The target is a YbjN domain-containing protein from Flavobacteriaceae. Its binding site is formed mostly by strands bearing aromatic, aliphatic and charged side chains, with a few helix and loop residues alongside.

Target sequence: MNNKEIAAELSKLNNIRIVDDNPGYWVILLENFQLHIITDEKANRMRIICPIKDTSDLKKNQLKEAMQAHFHKALDTKYAIYDERIWSVYTHYLKELTAEMFLDAISQVFHGANNFGDSYSSSNLFFSAGDT

The starting design is a helical minibinder of 94 residues: SRLVRELRFAPRVFQSLEAEAEASPGELSPEDKRRVREVLARNGSNSRRTLRALRRLVRGSPDAPAAFLFYVIAGVDEERFVDAVAVLIRRARQ

Binder helix 1 lies against target H36 and W87, and its glutamates pair with target K42. Helix 4 meets target I38, R47, I49 and Y82, while helices 3 and 5 form salt bridges to target E84 and D40, respectively. All structures and outcomes here come from computation, not from experiment. Each mutant is made from the incumbent, the best design so far.

Mutant 1, R48→N with I73→V: predicted binding holds about steady versus the incumbent, which stays in place. In helix 3, asparagine gives up the salt bridge to target E84. In helix 4, the shorter valine keeps the backbone hydrogen bond to target R47 and the packing against I49, but loses I38. Together, these lost contacts appear to cost little.

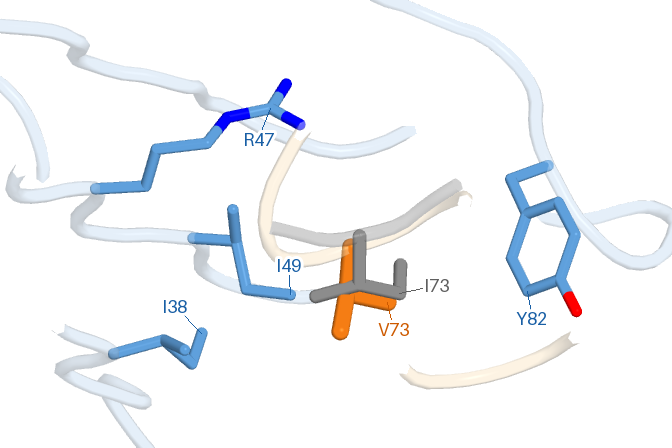
Binder I73→V beside target I38, R47, I49 and Y82, with the old side chain gray, the new one orange and target residues blue. Here and below, any dashes link polar atoms that lie close in one sampled model; the text goes by what most predictions agree on, which may be fewer bonds.

Under R8→K with A74→Y, the interface is predicted to become far weaker. Binder R8 in helix 1 only grazes target D20 and Y25, as A74 in helix 4 does target I38, R45 and R47. The mutant cannot be placed reliably on the target. A tyrosine ring may not fit where alanine sits, though the two replacements are not separated.

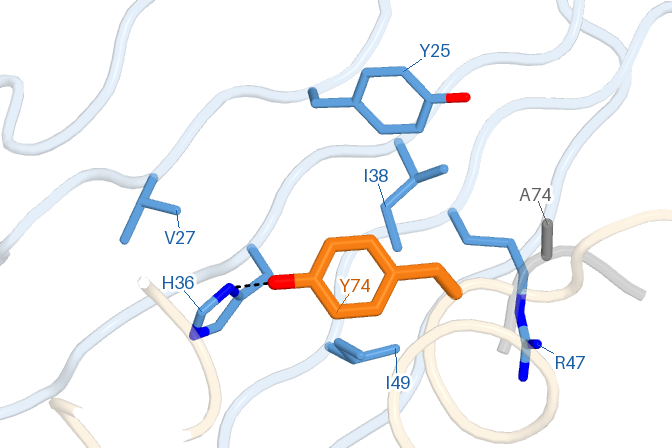
Binder A74→Y among target Y25, V27, H36, I38, R47 and I49.

Modelled binding after I73→N with R80→E moves sharply downward, and no dependable bound arrangement emerges. Asparagine puts a polar amide where isoleucine covers the hydrophobic target residues I38 and I49. In helix 5, glutamate reverses the charge that pairs with target D40. Either change could account for the loss.

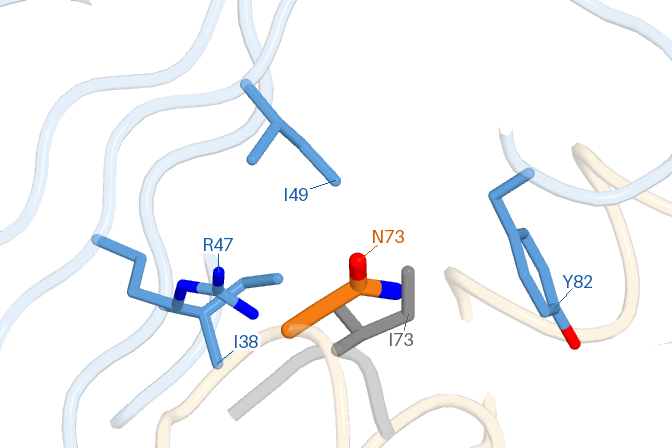
Binder I73→N beside target I38, R47, I49 and Y82.

With R8→Y and V72→E, binding is expected to be compromised. Binder V72 in helix 4 rests on target Y82 and makes a backbone hydrogen bond to R47, whereas R8 has little contact. The mutant's position is uncertain, so its contacts cannot be read. A carboxylate may suit the aromatic surface poorly, or the new ring may crowd helix 1.

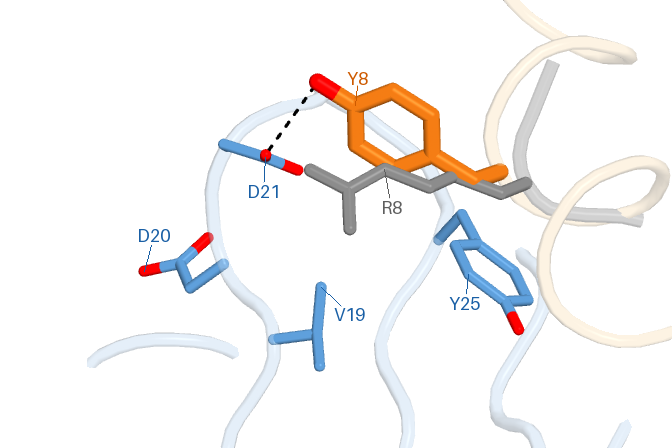
Binder R8→Y near target V19, D20, D21 and Y25.

Mutant 5, R48→A with L69→K: predicted binding improves over the incumbent, and both replacements are carried forward. Alanine drops the salt bridge to target E84, and lysine in helix 4 only brushes target Y82, against which leucine packs. Elsewhere, binder L3 gains packing against target P51, and binder E6 approaches the like-charged target D83. These contacts do not readily explain the gain.

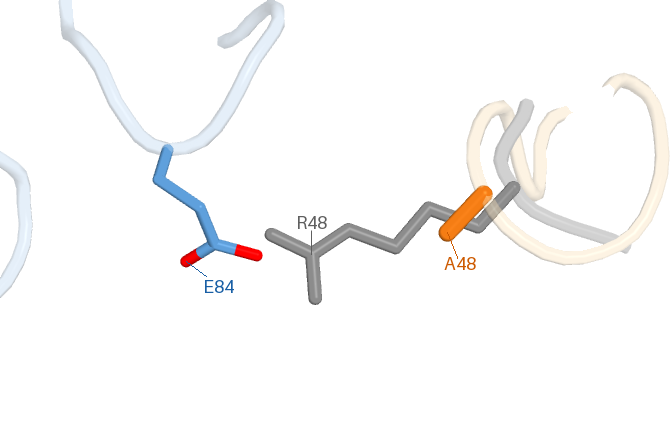
Binder R48→A beside target E84.

Under F70→Y, the modelled interface becomes stronger, and the mutant is the new incumbent. Phenylalanine in helix 4 leans on target I38, while tyrosine forms a hydrogen bond to target D40. Since the only addition is a hydroxyl, the gain probably comes from offering that carboxylate a donor at the tip of a rigid ring.

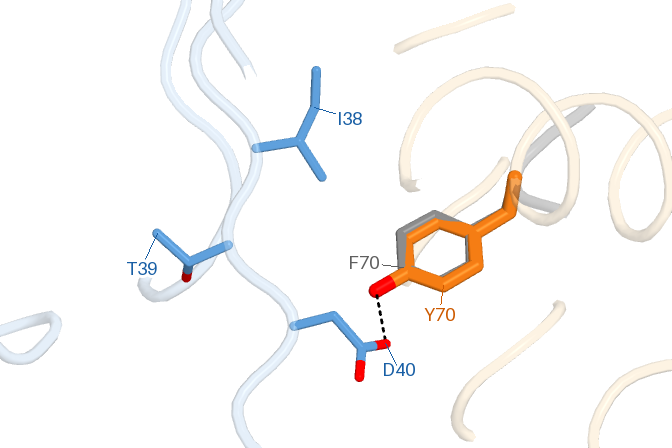
Binder F70→Y beside target I38, T39 and D40.

Computed binding after I73→M with A74→V moves downward from the incumbent. Methionine retains the contacts with target R47 and I49 but trades I38 for Y82 and W87. Valine presses against target I38 and D40, where alanine makes little contact. Touching more residues need not mean fitting better, and the added bulk may disturb the seating of helix 4.

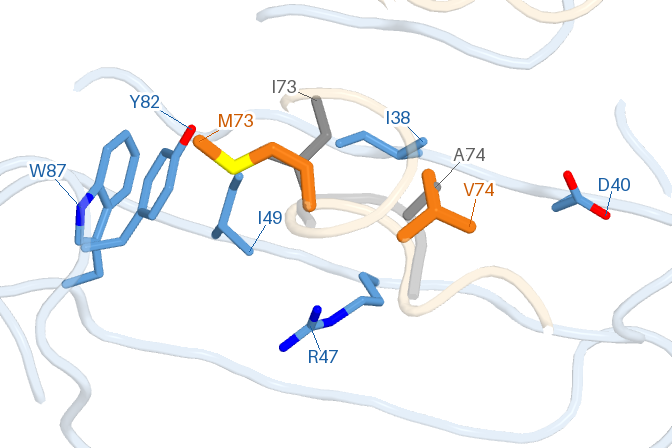
Binder I73→M and A74→V among target I38, D40, R47, I49, Y82 and W87.

With Y70→K, binding is expected to be severely compromised. The hydrogen bond to target D40 disappears, and lysine only skims T39 and D40. Although its charge is complementary, it forms no salt bridge, which suggests that a flexible chain cannot position a donor here as the ring does.

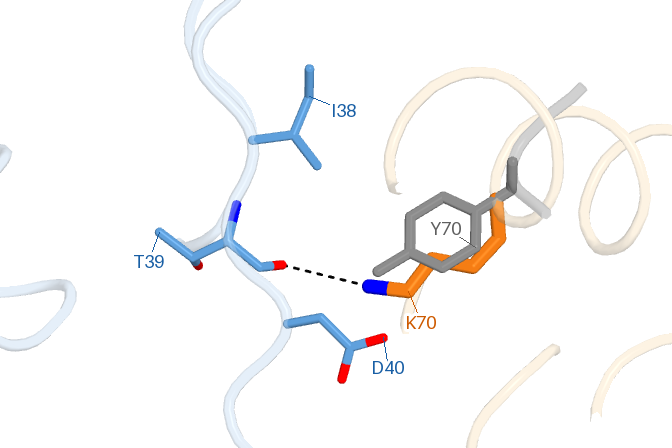
Binder Y70→K beside target I38, T39 and D40.

Mutant 9, F68→W: predicted binding deteriorates greatly versus the incumbent. Either ring at this helix 4 position makes only glancing contact with target Y82. The losses lie elsewhere, as binder S47 leaves target Y82 and binder Y70 loses its hydrogen bond to target D40. The larger indole may shift the binder's own helices and so act on the interface indirectly.

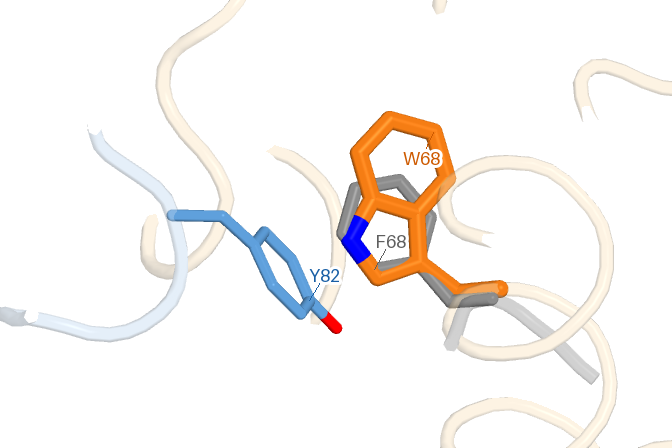
Binder F68→W near target Y82.

Under E18→I with E22→L, the interface is predicted to become much weaker, with no trustworthy placement of the binder. Both helix 1 glutamates form salt bridges to target K42, and E18 also packs against it. Hydrophobic side chains cannot balance that charge, so the lost pairing is a likely cause, though each glutamate's share is unknown.

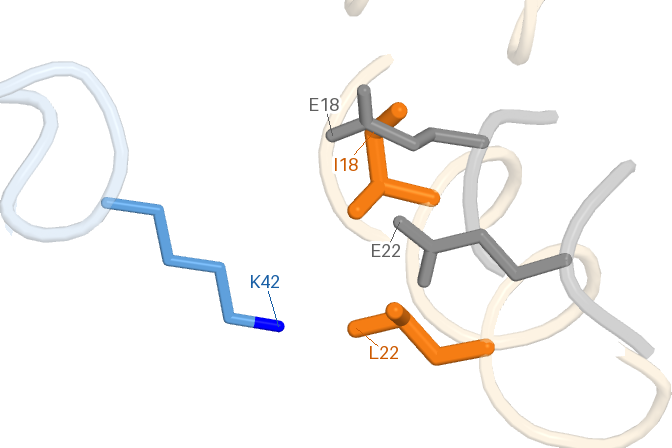
Binder E18→I and E22→L beside target K42.

Modelled binding after Q15→R with V72→M moves upward, and both replacements join the incumbent. In helix 1, glutamine has no lasting target contact, and arginine just reaches target T39. Methionine still lies against target Y82, although the backbone hydrogen bond from position 72 to target R47 is gone. Its flexible, sulfur-containing chain may suit the aromatic ring, but neither replacement can be credited alone.

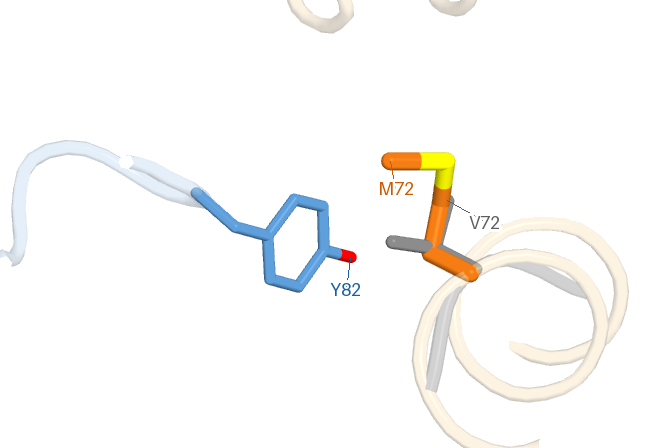
Binder V72→M beside target Y82.

With E18→D and R80→Q, binding is expected to suffer. Aspartate preserves the salt bridge to target K42 but not the packing. Glutamine stays against K42 but loses the salt bridge to target D40. A new hydrogen bond from binder R15 to the backbone of target P23, and packing of binder V76 against target D40, apparently do not compensate.

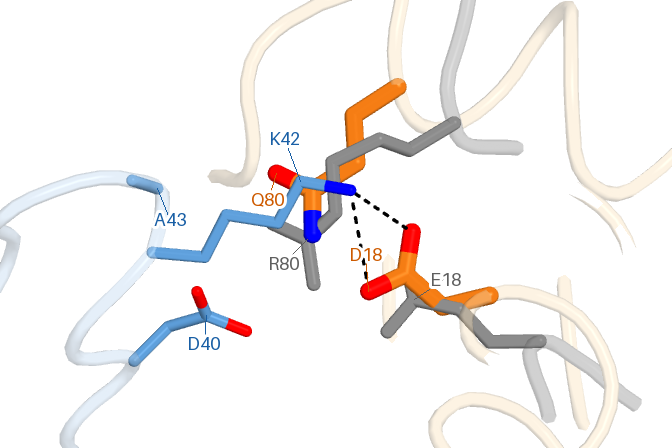
Binder R80→Q and E18→D near target D40, K42 and A43.

Mutant 13, P11→H with R80→Q: predicted binding deteriorates versus the incumbent. Histidine in helix 1 rests on target Y25 as proline does, while glutamine again forfeits the salt bridge to target D40. Binder L3 gains contact with target H36, and binder D77 pairs with target R45. However, binder E18 now sits close to target D40, a repulsion that may matter more without the arginine.

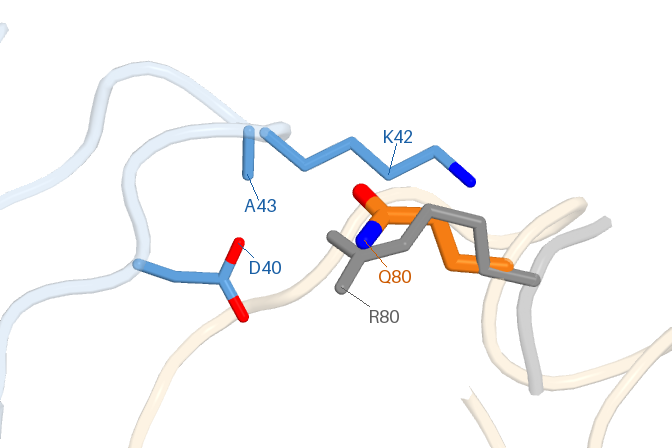
Binder R80→Q near target D40, K42 and A43.

Under L7→V with R80→Q, the computed interface becomes weaker. In helix 1, leucine spans target Y25, H36 and W87, whereas valine reaches only Y25. Glutamine makes a hydrogen bond to target D40 in place of the salt bridge. Binder V76 and D77 gain contacts with target D40 and R45, and binder E6 moves clear of target D83, but binder I73 leaves target I38. R80→Q is common to three mutants with weaker predicted binding, which implicates the lost charge without isolating it.

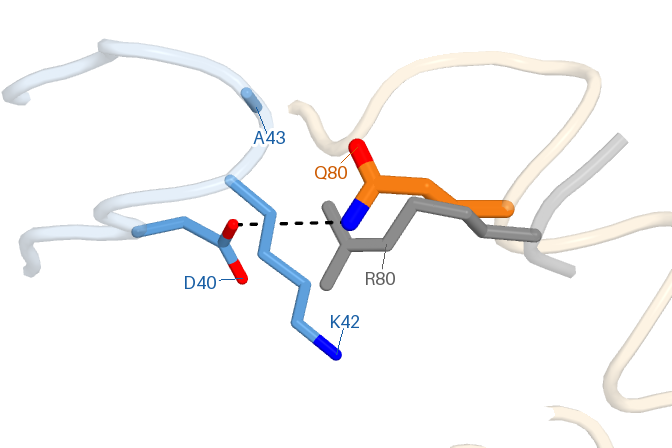
Binder R80→Q beside target D40, K42 and A43.

Modelled binding after R8→Q with A74→Q moves steeply downward. Q8 keeps the incumbent's packing against target Y25 and adds packing and a hydrogen bond to D20. Q74 pushes against target I38, T39 and D40 and hydrogen-bonds to the backbone of R45, while binder S47 loses target Y82. The added contacts do not explain the drop, but a long side chain at 74 may wedge the surfaces out of alignment.

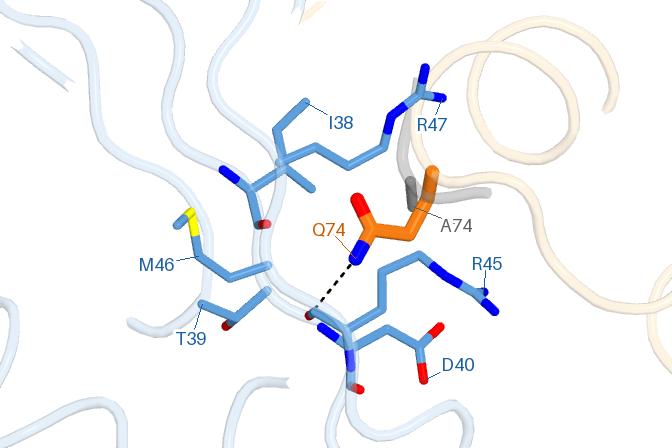
Binder A74→Q among target I38, T39, D40, R45, M46 and R47.

With P11→H and I73→L, binding is expected to be badly compromised. Histidine again stays on target Y25. Leucine, like methionine, keeps target R47 and I49 but exchanges I38 for Y82 and W87. Binder Y70 settles onto target I38 and loses its hydrogen bond to D40. Binder S1 and L3 gain contacts with target Q34 and H36, and binder E6 leaves target D83, apparently without making up the loss. Altered branching at 73 may be unsettling Y70, though histidine could contribute.

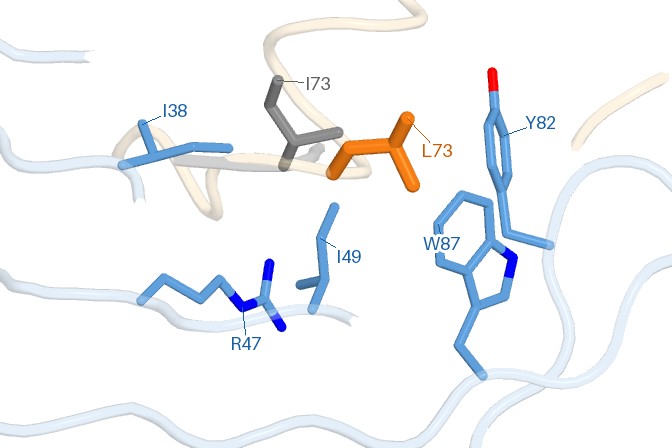
Binder I73→L among target I38, R47, I49, Y82 and W87.

The best design overall is mutant 11, which carries Q15→R, R48→A, L69→K, F70→Y and V72→M. It is predicted to bind far better than the starting design, and its interface is modelled with confidence.

Final sequence: SRLVRELRFAPRVFRSLEAEAEASPGELSPEDKRRVREVLARNGSNSARTLRALRRLVRGSPDAPAAFKYYMIAGVDEERFVDAVAVLIRRARQ

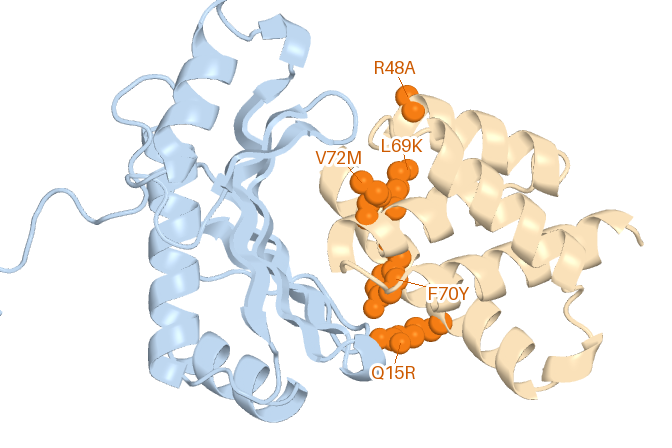
The whole final complex, with the target pale blue, the binder pale orange and the side chains that differ from the start as orange spheres.

The predictions favor a binder that covers the target's strands with closely fitting hydrophobic side chains. In helix 1, L3 meets target P51 and W87, V4 meets V27, and L7 spans Y25, H36 and W87, with binder R8 and P11 also on Y25. In helix 4, they favor a β-branched residue at 73 over target I49: isoleucine also reaches I38, and valine appears tolerated. Binder M72 and S47 lie against target Y82, while binder I73 and G75 make backbone hydrogen bonds to target R47 and R45.

Around this core, the predictions favor tyrosine at binder position 70, the one gain traced to a single replacement, and arginine at 80, both directed at target D40. Glutamates at 18 and 22 suit target K42, whereas the salt bridge to target E84 appears dispensable. They disfavor lysine at 70 and tryptophan at 68. On the less direct evidence of paired replacements, they also disfavor side chains larger than alanine at 74, leucine, methionine or asparagine at 73, glutamate at 72, and removing the charges that face target D40 and K42.